# Editing a nanobody against a DUF503 protein

The target is a bacterial DUF503 domain-containing protein: MRLLVAGIRAELRITGAQSLKEKRHVVKSVISALASRDGIGVSEIDHQNLWQRSTLGVAVVASHPQRLEQLVNEVDALLHSRQALDLLSFEILYLDDDQ

The starting binder is a 126-residue nanobody: QVQLQESGGGLVMTGGSLRLSCAVSGRTFNVHLYAWFRQAPGKEREFVSGMVGFNGRTYSADSVKDRFTISRDKTKNTVYLQMNSLKPEDTAVYYCAAGRIVSYGGISYPSNYDYWGQGTQVTVSS

Folding the sequences together gives this model.
Amino acid sequence: MRLLVAGIRAELRITGAQSLKEKRHVVKSVISALASRDGIGVSEIDHQNLWQRSTLGVAVVASHPQRLEQLVNEVDALLHSRQALDLLSFEILYLDDDQ
Amino acid sequence: QVQLQESGGGLVMTGGSLRLSCAVSGRTFNVHLYAWFRQAPGKEREFVSGMVGFNGRTYSADSVKDRFTISRDKTKNTVYLQMNSLKPEDTAVYYCAAGRIVSYGGISYPSNYDYWGQGTQVTVSS
């Protein structure tokens, strides 16, 4: 079994938020939905004070490459499914243990 | 560290078909965006079709979207462009491109692609 870890930087626009409170409500809902899945950790890592922007940092962990890809795809799909936000960009960074 | 090699170009008659291949090699684990671009003489390089590897979403320029299909064989690590109903205006050098960051609003922008092949010529005659 291998330790496979991917970090995801997802840039979001929160469509329609008219206050920081509304933005935070949307972001909290997304974070909660992601965090409920096995192998996924998530936090807002930038733009905490902007109404219509958020950067999420997501960590996914798996023991097999196919499962890791599945988890990455699940994060992407969840973010695309939320009508309150647009997924602007999706960057994936892998743990490099190649020695 | 990622190398792209196109093949499959050539001369074809109007209405014909051609399949381009792009072999992707090297440290490809960070590559998540694949695309074909083309450039005709005297014109700017233009987006043809692209795809995201992990979710399978595809994107095509309006001028080709009913005729060209991008696909990928993960086991061969090869990206394809199936071109049907070819027209003389499809004549161009076709470039394979690959990128690490998926910018969903900018799939068509060459600047979002980190790696490029050397191109393969497609010529469509009357």

The site combines a helical surface, including target E69, V72, N73, D76 and H80, with a strand running from D86 to Y94. The binder's CDR1 meets the Y94 end, CDR3 runs along the strand, and CDR2 lies across helix and strand. Binder framework residue K74 forms a salt bridge with target E69. Numbering is sequential along each chain and follows no antibody scheme.

The structures and binding outcomes here are predictions, with no experimental measurements behind them. Each mutant is compared with the parent sequence, the best design up to that point.

## CDR2 and CDR3 across helix and strand

Does R57->H with V102->I improve binding, or is it a liability?

Prediction: The pair is a liability. In CDR2, R57 rests against target H80, whereas the shorter histidine makes no lasting contact. Binder N55 also loses its hydrogen bond to target D76, and binder F54 trades a backbone hydrogen bond to target N73 for packing on N73 and E69. In CDR3, I102 keeps the backbone hydrogen bond to target F90. The disturbance appears to center on CDR2, though the edits are not separated.

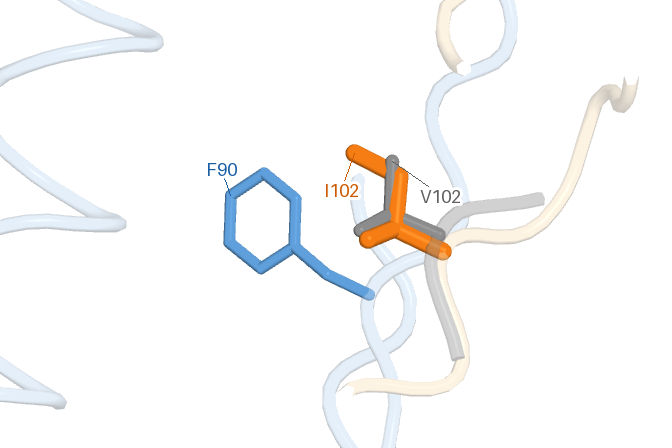
V102->I is shown beside target F90, with the old side chain gray, the new one orange and the target blue. In every panel, a dashed line is a polar contact in that particular model; the text goes by what most predictions agree on, which may be fewer bonds.

What is the expected binding outcome of F54->L with Y104->F?

Prediction: Binding is likely much impaired, and the complex cannot be modelled reliably. In the parent sequence, binder F54 packs against target V72, D76, F90 and I92. Binder Y104 lies against target H80 and L87, hydrogen-bonds to D76 and pairs its backbone with L88. Leucine gives up one aromatic ring, and phenylalanine drops the hydroxyl from the other. Either could matter.

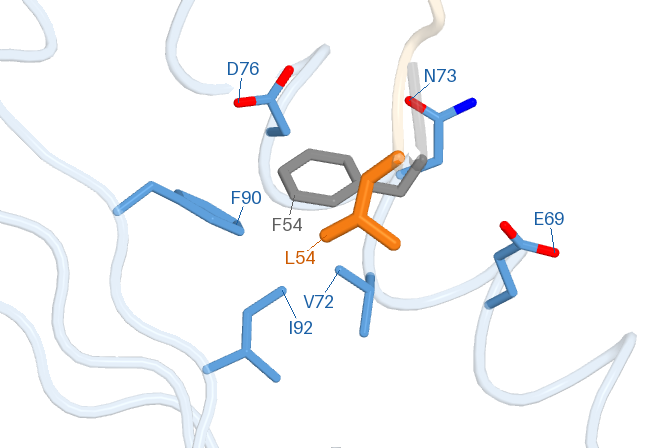
F54->L is overlaid on the earlier pose near target V72, D76, F90 and I92.

Would Y104->I alone be expected to raise or lower binding?

Prediction: Lower it sharply, most likely. No dependable binding mode emerges. Isoleucine is hydrophobic, but it has neither a broad ring to lay against target H80 and L87 nor a hydroxyl to offer D76. This single edit suggests that hydrophobicity is not enough here.

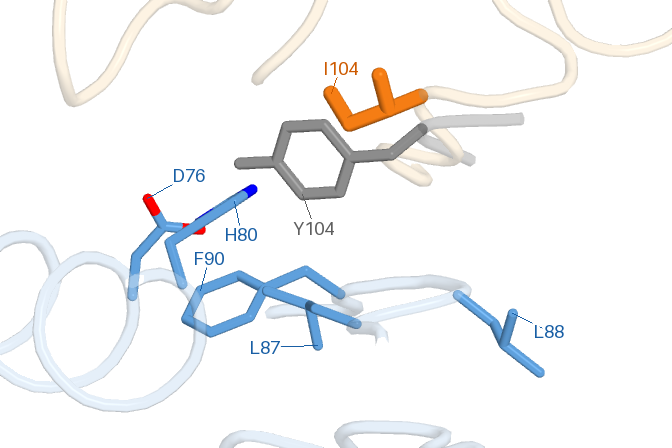
Y104->I is overlaid on the earlier pose near target D76, H80, L87 and L88.

## The strand from F90 to Y94

Can F29->E with I101->E be made without losing binding?

Prediction: No, binding likely drops steeply, and the nanobody's placement becomes uncertain. F29 in CDR1 originally packs on target Y94, and I101 in CDR3 on target E91. Both nonpolar side chains become acidic, and E101 may be repelled by E91, but the pair cannot show which edit costs more.

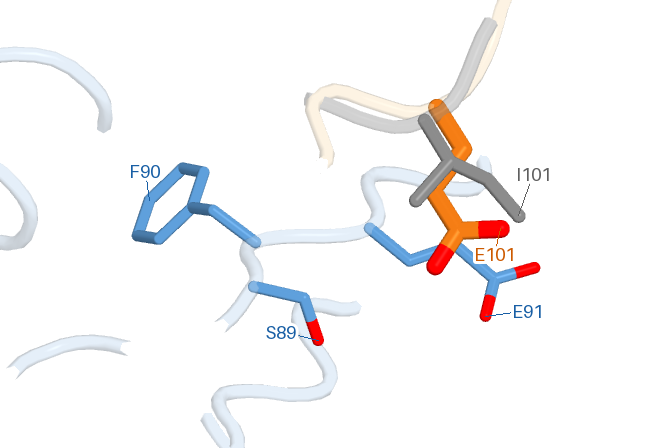
I101->E is shown with target S89, F90 and E91.

Is binding lower or higher after F29->K with V102->K?

Prediction: Much lower, with no credible docked arrangement. Lysine removes the ring that meets target Y94 and replaces the valine whose backbone bonds to target F90. Valine's branched shape favors an extended strand, so a flexible, charged substitute may suit that pairing poorly. Both charges tried at binder position 29 accompany large predicted losses, each alongside another edit.

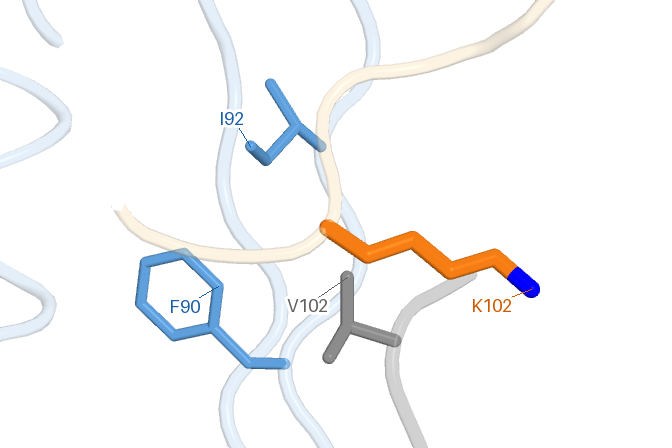
V102->K is shown with target F90 and I92.

## Around D76 and H80

Does V102->A with Y104->R help binding or harm it?

Prediction: It does substantial harm, leaving the binding geometry unresolved. Arginine could in principle pair with target D76, but it may not reproduce tyrosine's fit against H80 and L87. Alanine meanwhile has less preference than valine for the strand shape that pairs with target F90.

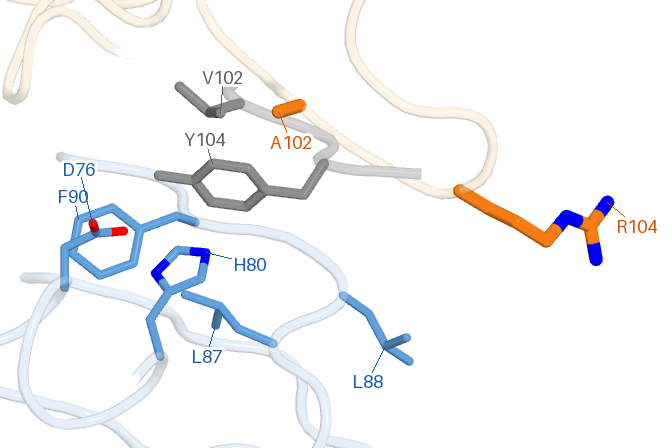
Y104->R and V102->A are overlaid on the earlier pose near target D76, H80, L87 and F90.

How is H32->R with Y104->F expected to compare with the parent sequence?

Prediction: Binding is likely far weaker, and the model offers no trustworthy complex. H32 in CDR1 normally sits against target I92 and Y94, where a long, charged arginine may fit badly. F104 again lacks a hydroxyl for target D76. Both mutants containing it fare poorly, which hints that the hydroxyl matters, although neither isolates it.

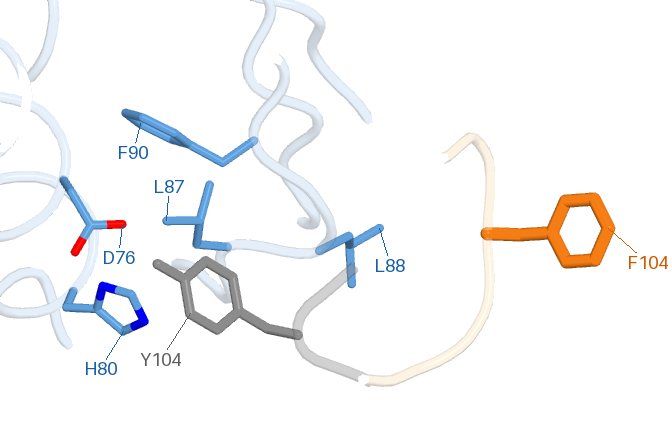
Y104->F is overlaid on the earlier pose near target D76, H80 and L87.

Would F54->Q alone raise or lower the expected binding?

Prediction: Lower it greatly, most likely. The nanobody has no well-defined position on the target. F54 spans target V72 and D76 on the helix and F90 and I92 on the strand. Glutamine is polar and flexible, and probably cannot cover this largely hydrophobic patch as a phenyl ring does.

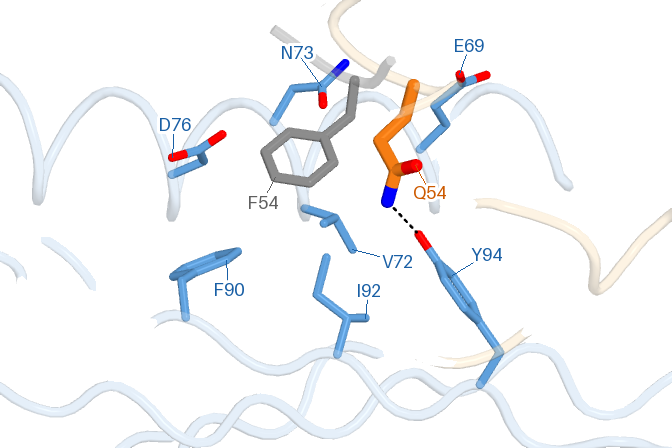
F54->Q is shown among target V72, N73, D76, F90 and I92.

Is R57->S safe to make without sacrificing binding?

Prediction: No, binding likely falls a long way, and the modelled complex becomes unreliable. Serine is probably too short to replace arginine's packing on target H80. Together with the histidine mutant, this suggests that reach matters at binder position 57, though that contact alone hardly explains so large a loss.

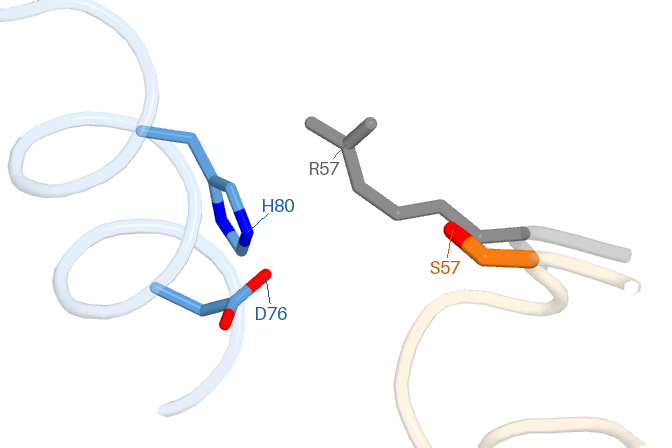
R57->S is shown with target D76 and H80.

## In and beside the contact loops

Is binding lower or higher with G53->N and V102->T?

Prediction: Far lower, and no convincing complex forms in the model. Binder G53 only grazes target E69, but it adjoins F54, so adding a side chain could distort CDR2. Threonine keeps valine's branching while adding polarity beside target F90. Their separate effects are unknown.

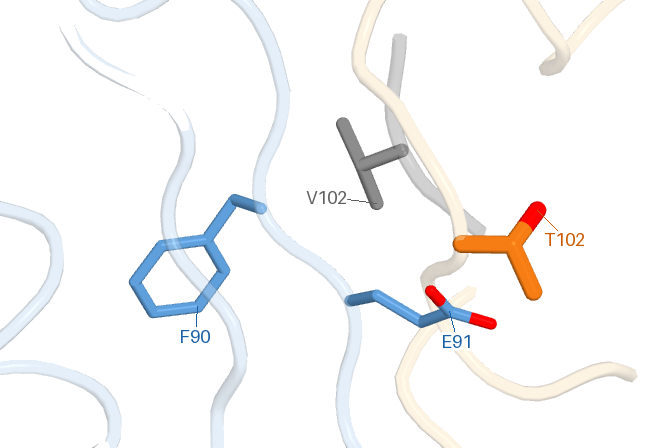
V102->T is shown with target F90 and E91.

Is G99->A, at the start of CDR3, an improvement or a liability?

Prediction: It improves binding. Neither glycine nor alanine holds a contact with the target, and binder F54 even loses its backbone hydrogen bond to target N73, so the contacts do not explain the gain. Alanine may restrict the loop's flexibility in a useful way. A99 joins the parent sequence.

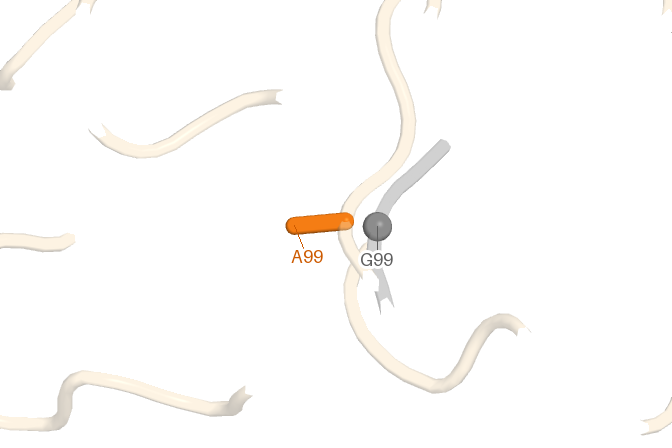
G99->A is shown with no target residue close enough to draw.

What binding outcome is expected from F54->N with I101->V?

Prediction: Likely severely impaired, with the docking left in doubt. In this parent sequence F54 packs on target D76, F90 and I92, a surface that small, polar asparagine probably covers poorly. Valine also shortens the side chain against target E91. The result agrees with F54->Q, but a contribution from V101 cannot be excluded.

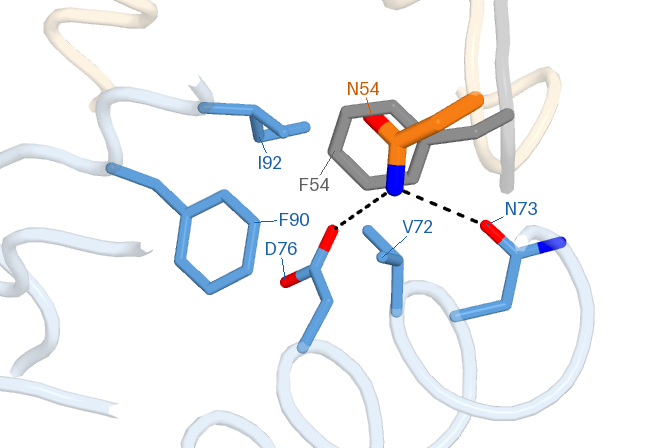
F54->N is shown among target V72, N73, D76, F90 and I92.

Would F54->K with G105->I be expected to raise or lower binding?

Prediction: Lower it heavily, most likely. No reliable interface can be modelled. Lysine puts a charge where the ring meets target F90 and I92, and nearby D76 apparently offers no rescue. In CDR3, isoleucine adds bulk where G105 just brushes target L88. The loss of F54 could suffice, so this says little about position 105.

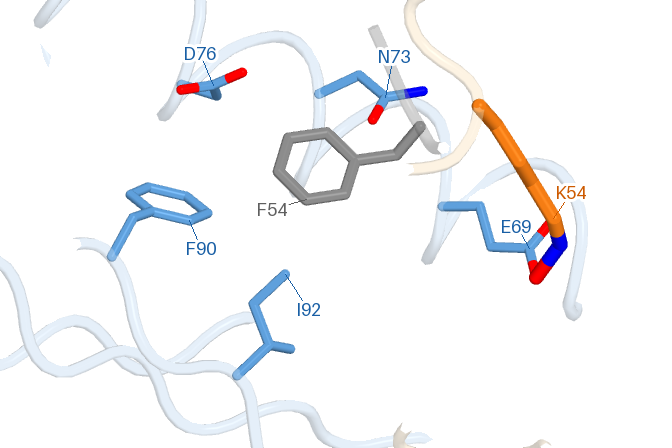
F54->K is shown among target E69, N73, D76, F90 and I92.

## The strand from D86 to E91

Can G105->F with Y109->L be introduced without losing binding?

Prediction: Yes, binding should improve. Where glycine scarcely reaches target L88, F105 packs against D86, L87 and L88. Binder F54 also regains its packing on target V72. Position 109, further along CDR3, has no persistent target contact before or after. The new ring plausibly supplies the gain by covering more of the strand, though L109 could act indirectly. Both edits are carried forward.

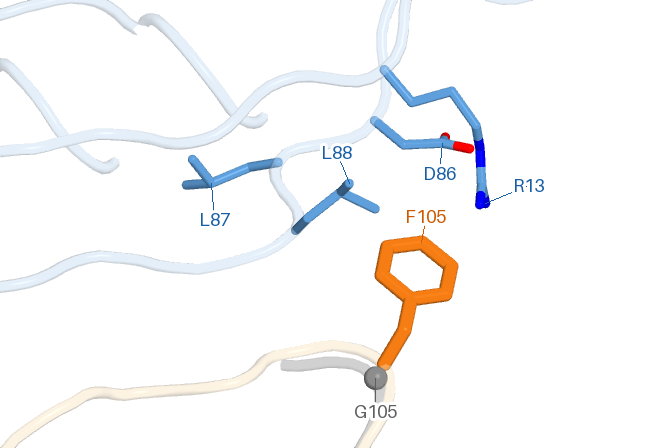
G105->F is shown with target R13, D86, L87 and L88.

Is binding lower or higher after N30->L with S103->Y?

Prediction: Higher. In CDR3, S103 makes only glancing contact with target L88 and S89, while tyrosine is large enough to pack on S89. Neither asparagine nor leucine at CDR1 position 30 engages the target steadily. Added coverage by Y103 is the more visible explanation, but it is not tested alone. Both edits enter the parent sequence.

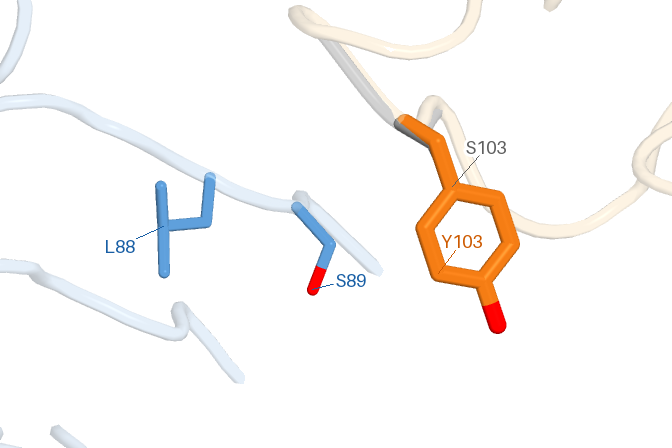
S103->Y is shown with target L88 and S89.

Does V102->N with Y104->S benefit binding, or is it a liability?

Prediction: It is a major liability, and the bound arrangement is no longer clear. Serine has a hydroxyl, but probably cannot carry it as far as target D76 or cover H80 and L87. Asparagine is a poorer strand former than valine opposite target F90. The accumulated edits do not appear to compensate.

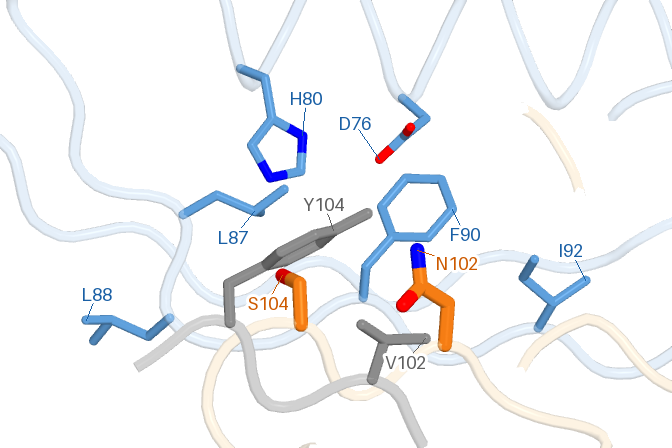
Y104->S and V102->N are shown with target D76, H80, L87, L88 and F90.

What is expected for binding with F54->Q and Y103->A?

Prediction: It is likely much impaired. F54 in this parent sequence packs on target V72, D76, F90 and I92 and makes a backbone hydrogen bond to N73, while Q54 keeps only the F90 contact. A103 merely skims target L88 and S89. Binder H32 gains a hydrogen bond to the target I92 backbone, and binder Y104 gains packing on F90, but these seem a poor exchange for two rings.

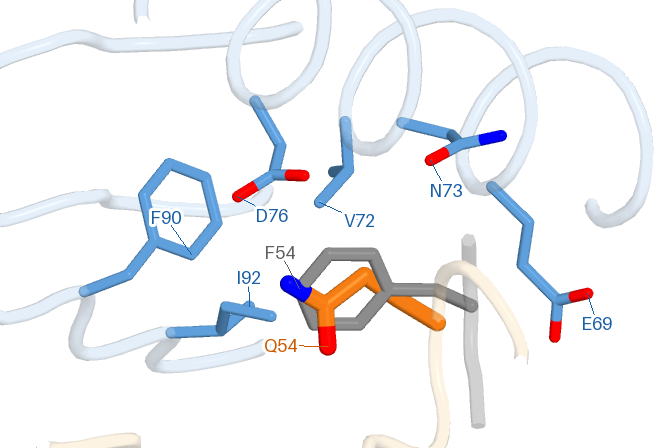
F54->Q is shown among target V72, N73, D76, F90 and I92.

Would I101->P be expected to raise or lower binding?

Prediction: Lower it, most likely. Proline still packs on target E91, and binder F105 gains a backbone hydrogen bond with target L88. However, neighboring binder R100 loses the salt bridge it makes with E91 in the parent sequence. Proline's constrained backbone may shift R100 out of position. I101 is retained.

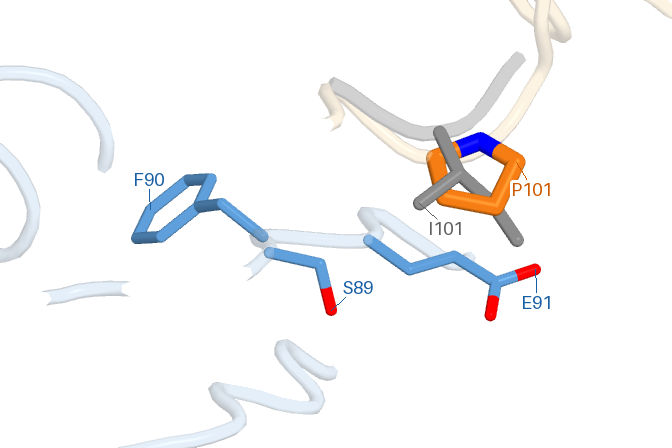
I101->P is shown with target S89, F90 and E91.

## What the target wants

The best design carries N30->L, G99->A, S103->Y, G105->F and Y109->L. It is predicted to bind far better than the starting nanobody, with a confidently modelled interface.

Its sequence is: QVQLQESGGGLVMTGGSLRLSCAVSGRTFLVHLYAWFRQAPGKEREFVSGMVGFNGRTYSADSVKDRFTISRDKTKNTVYLQMNSLKPEDTAVYYCAAARIVYYFGISLPSNYDYWGQGTQVTVSS

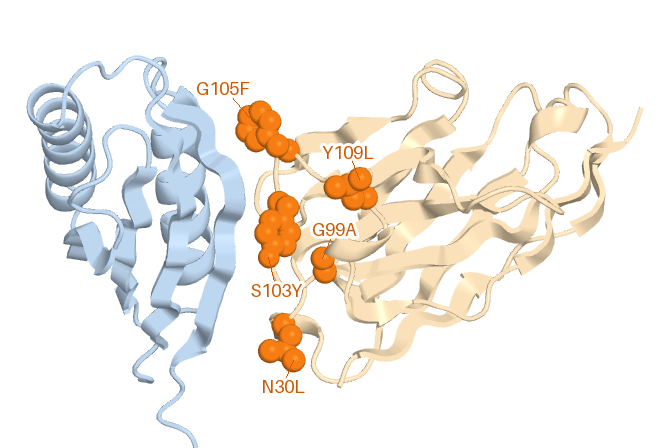
The final complex shows the target in pale blue, the binder in pale orange and the changed side chains as orange spheres.

The predictions favor keeping two aromatic anchors on the binder: F54 against target V72, D76, F90 and I92, and Y104 against H80 and L87 with a hydrogen bond to D76. They also favor the long side chain of R57 beside target H80. Binder H32 on target I92 and Y94, N55 on D76 and K74 on E69 persist, though none is tested alone.

Along the strand, the models favor an extended CDR3 whose backbone pairs with target F90 and L88 through V102 and Y104, while binder R100 and I101 engage E91. Gains come with alanine at binder position 99 and, in paired edits, with aromatic rings at 103 and 105 that cover target S89 and the stretch from D86 to L88.

The predictions argue against replacing either anchor, shortening R57 or placing proline at 101. Charges at binder positions 29, 32 and 101 and substitutions of V102 also accompany losses, but always with a second edit, so those cautions are less certain.